Single Changes to a Helical Minibinder Against an ArsC Family Protein

The surface that this binder covers is a mostly polar patch, built from the faces of helices and the loops beside them. Threonines and a serine offer hydroxyl groups, several lysines and arginines bring positive charge, and a lone aspartate supplies negative charge. The target is an ArsC family protein, a family named for bacterial arsenate reductases. The binder is a minibinder of 81 residues that lays two of its helices, the third and the fourth, over the patch. Both the structures and the binding outcomes described here were computed from modelled interfaces; nothing was measured, and whether any of these designs binds is unknown.

Target sequence: MRFFGLKTCDTCKKALKALDGQSFDAFDVRADGVNPTDLAAAHGQLGAALMNTRSTTWRGLDEAARDRDPLELLAEHPTLIKRPLIERDGVWTVGWTADVQKTVLEG

Starting binder sequence: SEAQRLADLIVAEVKSREEMEEVMRIVERPGYLPEDRVDNLLEKYGDSEEAAGLIERLLKDVNFKRELVRDLRREFRRKFQ

In the starting model, helix 3 of the binder did most of the work. Its Asp36 hydrogen-bonded to the target's Thr8, its Asp39 held Thr56, its Asn40 reached the backbone of Thr8 and Asp10, and its Glu43 hydrogen-bonded to Thr11. In helix 4, binder residues Glu49 and Glu56 formed salt bridges with the target's Arg59. Each round below made one change to the best design so far, called the reference.

The first round tested V38A. Val38 sits in helix 3 of the binder, where its side chain packed against the target's Thr56. The V38A variant showed essentially unchanged predicted binding to the target, and the starting design remained the reference. Ala38 made only slight contact with Thr56. Alanine is smaller than valine, so some contact was bound to go; the likely inference is that little of the predicted binding rested on it.

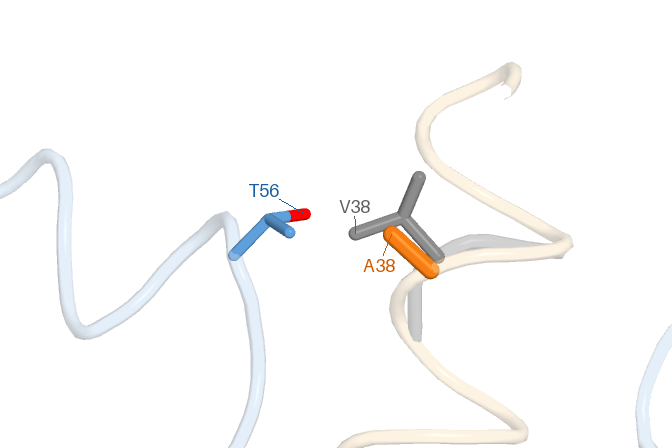
Close-up of V38A beside the target's Thr56, with the old side chain in gray, the new one in orange and the target's residue in blue. Only one of the repeated predictions is pictured each time, with dashes for its possible hydrogen bonds; the text goes by what most predictions agree on, which may be fewer bonds.

The next round tested L59M, in helix 4. Leu59 of the binder made only marginal contact with the target's Thr56. When L59M was put into the binder, predicted affinity for the target held about level, and the reference stayed as it was. Met59 did pack against Thr56, and the binder's Glu35 gained a hydrogen bond and packing there too, but Val38 lost its own packing on the same threonine. The gains and the loss may roughly have offset each other, since all of them fell on one target residue.

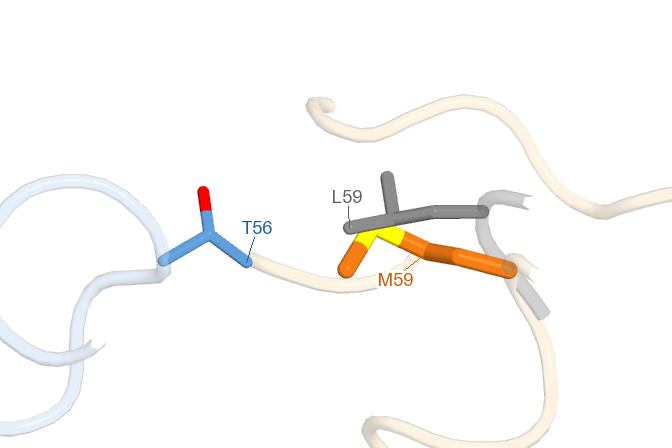
Close-up of L59M and the target's Thr56.

Round three tested E35P. Glu35 belongs to helix 3 of the binder and, in the reference, only grazed the target's Thr56. The E35P variant's predicted grip on the target was tighter than before, by a clear margin, and E35P was carried forward in the new reference. Pro35 itself touched Thr56 no more than the glutamate had. The new contact came from its neighbor, the binder's Asp36, which formed a salt bridge with the target's Arg30. Opposite charges attract, so that pairing may account for part of the gain, though the direct contacts of residue 35 do not explain it.

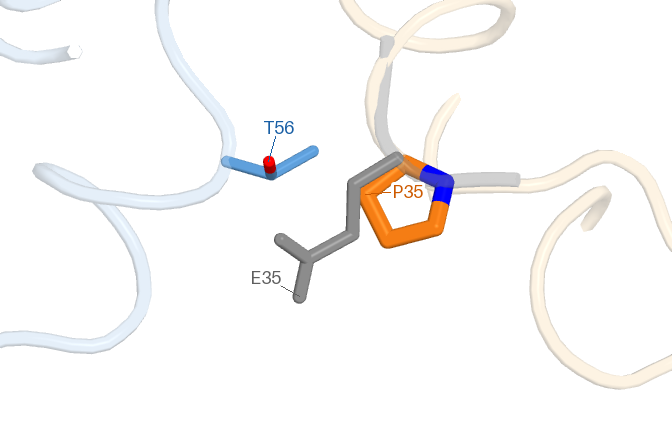
Close-up of E35P and the target's Thr56.

Next came N40K. Asn40, in helix 3 of the binder, was well engaged: its side chain hydrogen-bonded to the backbone of the target's Thr8 and Asp10 and to the side chain of Asp10, and it packed against Asp10 as well. With N40K, predicted binding worsened greatly, and the reference was kept. The model could not settle on a dependable placement for the variant, so its contacts cannot be read. A lysine might be expected to welcome a nearby aspartate, but it is longer than asparagine and lacks the amide group, and probably could not replace the compact set of hydrogen bonds.

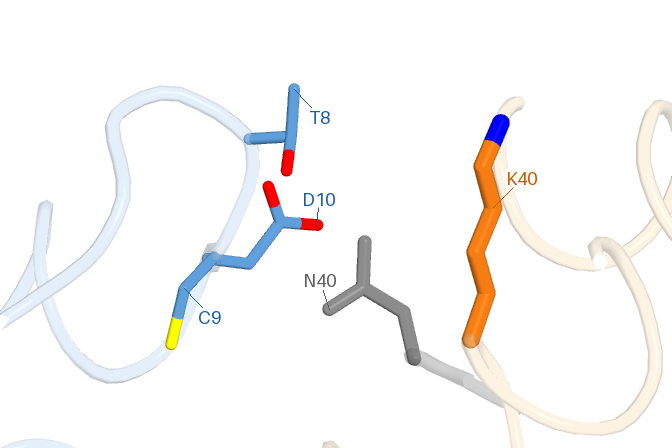
Close-up of N40K with the target's Thr8, Cys9 and Asp10.

The fifth round tested D39Y. Asp39, also in helix 3 of the binder, packed on the target's Ser55 and Thr56, and its side chain hydrogen-bonded to both the backbone and the side chain of Thr56. The D39Y variant showed far weaker predicted binding to the target, and it was set aside. No trustworthy interface emerged from the model. Tyrosine is much bulkier than aspartate and carries no negative charge; either difference could have upset this closely held spot.

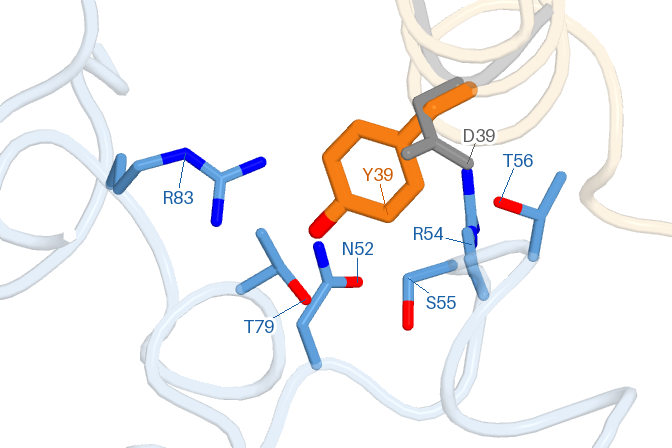
Close-up of D39Y, laid onto the earlier design's pose, with the target's Asn52, Arg54, Ser55, Thr56, Thr79 and Arg83.

E56K followed, in helix 4. Glu56 of the binder packed on the target's Arg59 and formed a salt bridge with it. When E56K was put into the binder, predicted affinity for the target fell steeply, and the reference did not change. The variant's position on the target was left uncertain. The plain inference is one of charge: lysine would set a positive group against a positive arginine, turning an attraction into a repulsion.

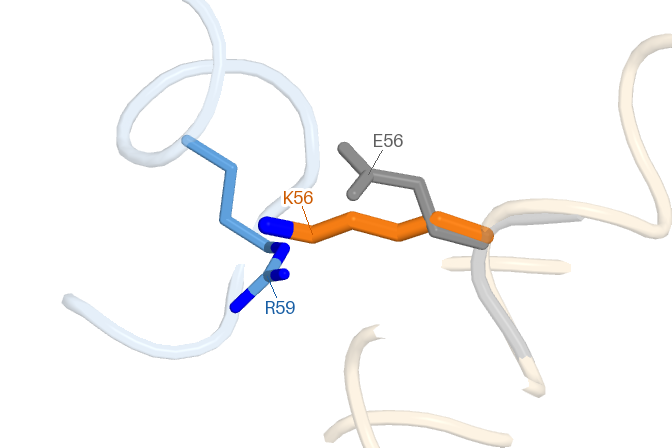
Close-up of E56K, laid onto the earlier design's pose, with the target's Arg59.

In round seven the change was A52I. Ala52 lies in helix 4 of the binder, where it came just within reach of the target's Arg59. The A52I variant's predicted grip on the target was far looser than before, so Ala52 was retained. Again the model offered no reliable interface to inspect. Isoleucine is considerably larger than alanine, and there may have been too little room for it, although the slight original contact does not prove this.

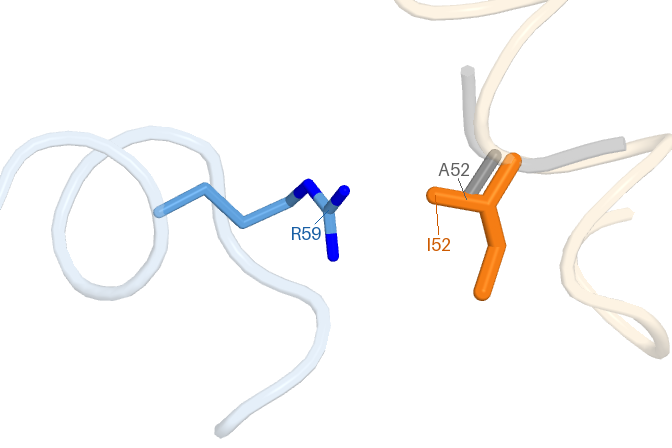
Close-up of A52I and the target's Arg59.

The following round tested L42V. Leu42, in helix 3 of the binder, packed against the target's Arg54. With L42V, predicted binding dropped by a large amount, and the reference stood. The variant had no well-defined seat on the target. Valine is a shorter hydrophobic side chain than leucine and probably reaches less far toward Arg54, yet the size of the drop is more than that one contact readily explains.

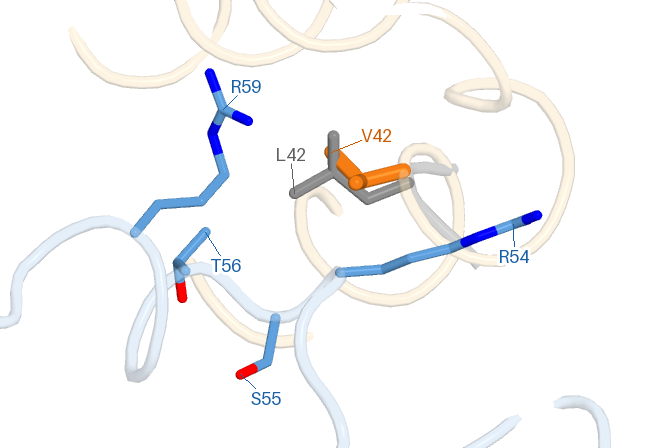
Close-up of L42V, laid onto the earlier design's pose, with the target's Arg54, Ser55, Thr56 and Arg59.

K44Y was next. Lys44 is in helix 3 of the binder. In the starting design it had paired with the target's Asp10, but in the reference it held no steady contact with the target. The K44Y variant showed much reduced predicted binding to the target, and it was not adopted. The modelled complex was too uncertain to yield contacts. Tyrosine removes a positive charge and adds an aromatic ring, but with no firm contact to lose, the interface does not explain the result.

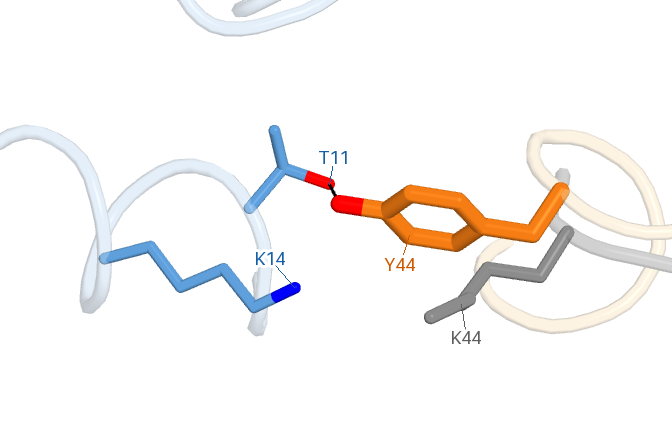
Close-up of K44Y with the target's Thr11 and Lys14.

Round ten returned to Asp39 of the binder with D39Q. The aspartate still packed on the target's Ser55 and Thr56 and hydrogen-bonded to the side chain and backbone of Thr56. When D39Q was put into the binder, predicted affinity for the target fell far below that of the reference, which was kept. Once more no clear pose resulted. Glutamine is polar and can hydrogen-bond, so polarity alone seems not to be enough here; it is also longer than aspartate and uncharged, and either feature may matter.

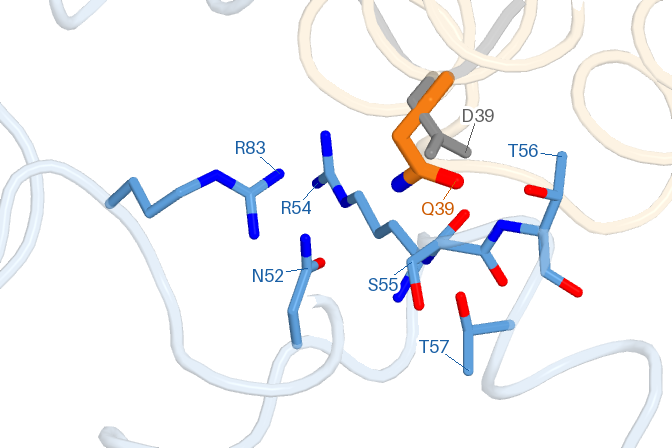
Close-up of D39Q, laid onto the earlier design's pose, with the target's Asn52, Arg54, Ser55, Thr56, Thr57 and Arg83.

N40Y then revisited Asn40 of the binder, whose side chain hydrogen-bonded to the backbone of the target's Thr8 and Asp10 and to the Asp10 side chain. The N40Y variant's predicted grip on the target was very much looser than before, and asparagine stayed in the reference. The model gave no firm account of how the variant would sit. Tyrosine, like lysine, is larger than asparagine and has no amide, so it too was probably a poor substitute in this small polar site.

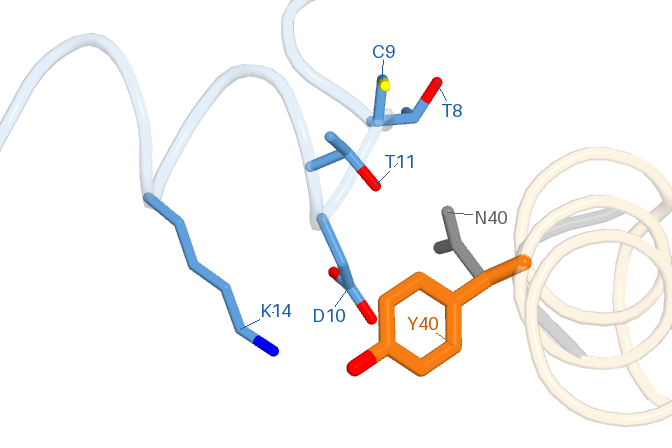
Close-up of N40Y, laid onto the earlier design's pose, with the target's Thr8, Cys9, Asp10, Thr11 and Lys14.

Round twelve tested E56W at the helix 4 position where the binder's Glu56 packed on the target's Arg59 and formed a salt bridge with it. With E56W, predicted binding worsened severely, and the glutamate was kept. This time there were contacts to read. Trp56 packed on both Thr56 and Arg59 of the target, and the binder's Leu42 picked up packing on Ser55, while Asn40 lost its hydrogen bond to the Asp10 side chain. Tryptophan is neutral, so the salt bridge to Arg59 was gone, and the added packing apparently did not make up for it.

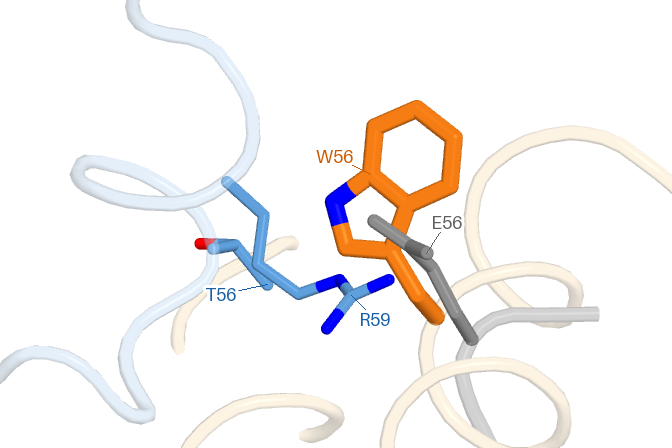
Close-up of E56W with the target's Thr56 and Arg59.

The change in the next round was G46W. Gly46 lies in the loop after helix 3 of the binder and made only faint contact with the target's Arg54. The G46W variant showed a large predicted loss of binding to the target, and the reference was unchanged. Trp46 packed on the target's Arg54 and Arg59, but the binder's Asn40 lost its hydrogen bond to the Asp10 side chain, and the backbone of Glu43 lost its hydrogen bond to Arg54. So large a side chain in place of glycine may have disturbed its surroundings, at the expense of polar contacts nearby.

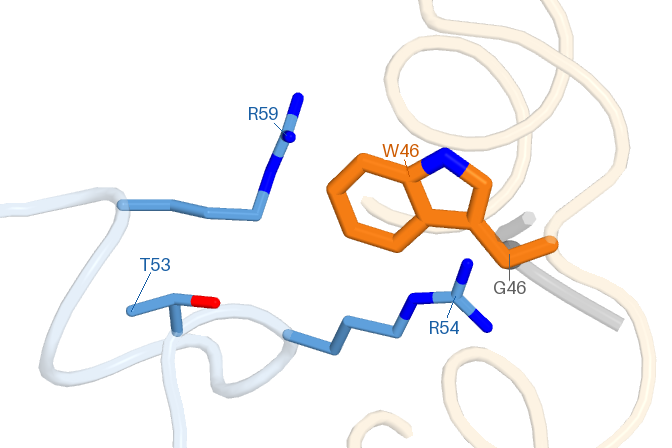
Close-up of G46W with the target's Thr53, Arg54 and Arg59.

D39P brought a third replacement for the binder's Asp39, with its packing on the target's Ser55 and Thr56 and its hydrogen bonds to Thr56. When D39P was put into the binder, predicted affinity for the target fell heavily, and the aspartate remained. The variant could not be placed with confidence. Proline has no side-chain group for hydrogen bonding and is apt to disrupt a helix, so both the contacts and the helix presenting them may have suffered.

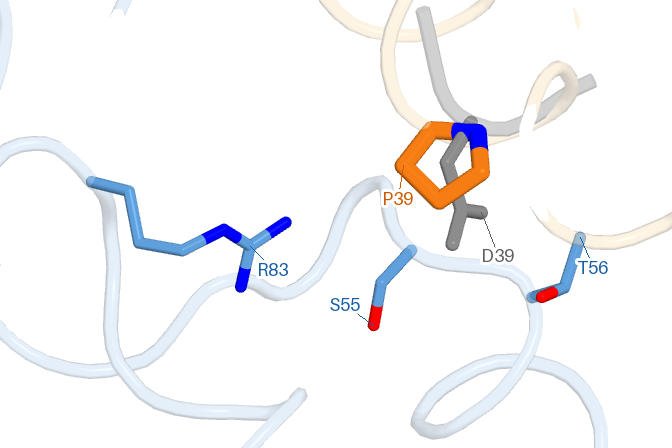
Close-up of D39P, laid onto the earlier design's pose, with the target's Ser55, Thr56 and Arg83.

K44E tested the opposite charge at binder position 44, where the lysine had no steady contact with the target in the reference. The K44E variant's predicted grip on the target was far looser than before, and Lys44 was kept. No interface could be relied on. Glutamate might have been expected to suit the target's nearby Lys14, but that did not show in the prediction. Both replacements at this position removed a positive charge, which may matter, though the contacts do not say why.

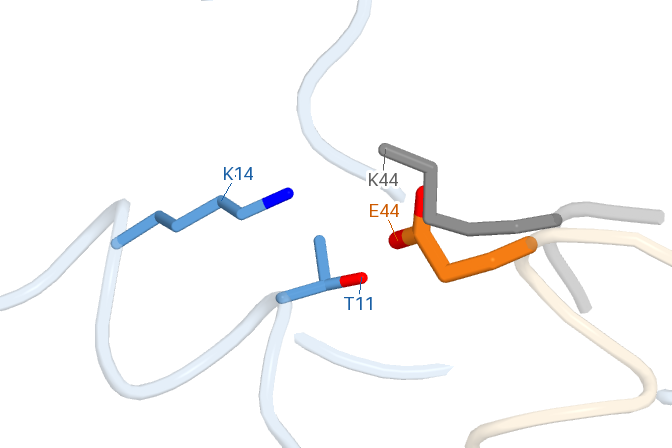
Close-up of K44E with the target's Thr11 and Lys14.

Round sixteen tested R37M, in helix 3 of the binder. Arg37 made no steady contact with the target in the reference; in the starting design it had sat close to the target's Lys13, a like charge. With R37M, predicted binding improved greatly, and the change was carried forward. Met37 packed against the target's Thr8, even though the binder's Asn40 gave up its hydrogen bond to the Asp10 side chain. The gain probably reflects the new packing, the removal of a positive charge from a lysine-bearing surface, or both; this single change cannot separate them.

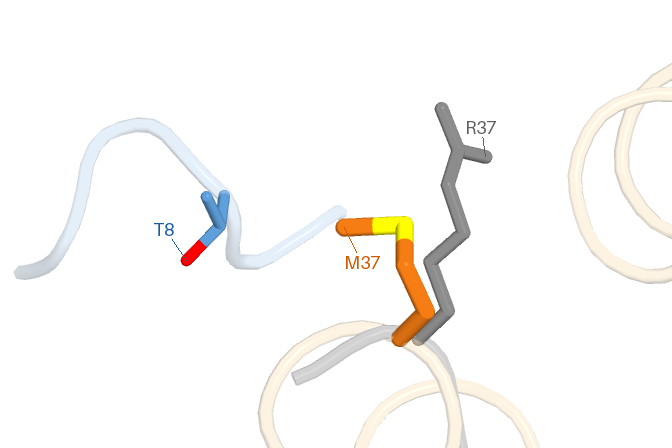
Close-up of R37M and the target's Thr8.

The best design overall was therefore the starting binder with E35P/R37M, and its predicted binding was far stronger than that of the start.

Final binder sequence: SEAQRLADLIVAEVKSREEMEEVMRIVERPGYLPPDMVDNLLEKYGDSEEAAGLIERLLKDVNFKRELVRDLRREFRRKFQ

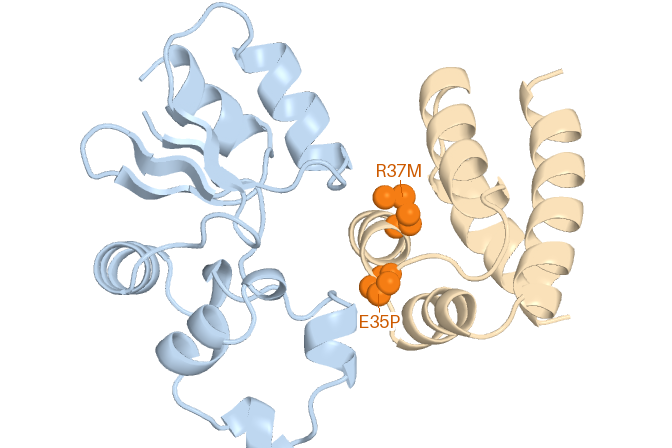
The whole final complex, with the target in pale blue, the binder in pale orange and the side chains that differ from the start, E35P and R37M, as orange spheres.

Taken together, the predictions favor a binder that meets this target with a helix of small, exact polar groups, backed by acidic residues facing its arginines. At binder position 39 they favor aspartate, which holds the target's Thr56; tyrosine, glutamine and proline all fared far worse. At position 40 they favor asparagine, whose side chain reaches the backbone of Thr8 and Asp10, over lysine or tyrosine. Its further bond to the Asp10 side chain seems dispensable, since the best design lacks it. At position 56 they favor glutamate against Arg59, where neither a positive charge nor an aromatic ring served. Asp36, Glu43 and Glu49 also make polar or charged contacts in the final model, but they were never varied, so their importance is only inferred.

Hydrophobic side chains have a place if they fit. Methionine was favored at position 37, beside Thr8, and leucine over valine at position 42, while position 38 tolerated a trim to alanine. Lysine was favored at position 44 for reasons the contacts leave open. The predictions advise against bulk at Ala52 and Gly46, and against trading a charged or hydrogen-bonding residue for an aromatic one merely to gain packing. Proline was favored at position 35 but not at 39, so its value depends on its place in the helix.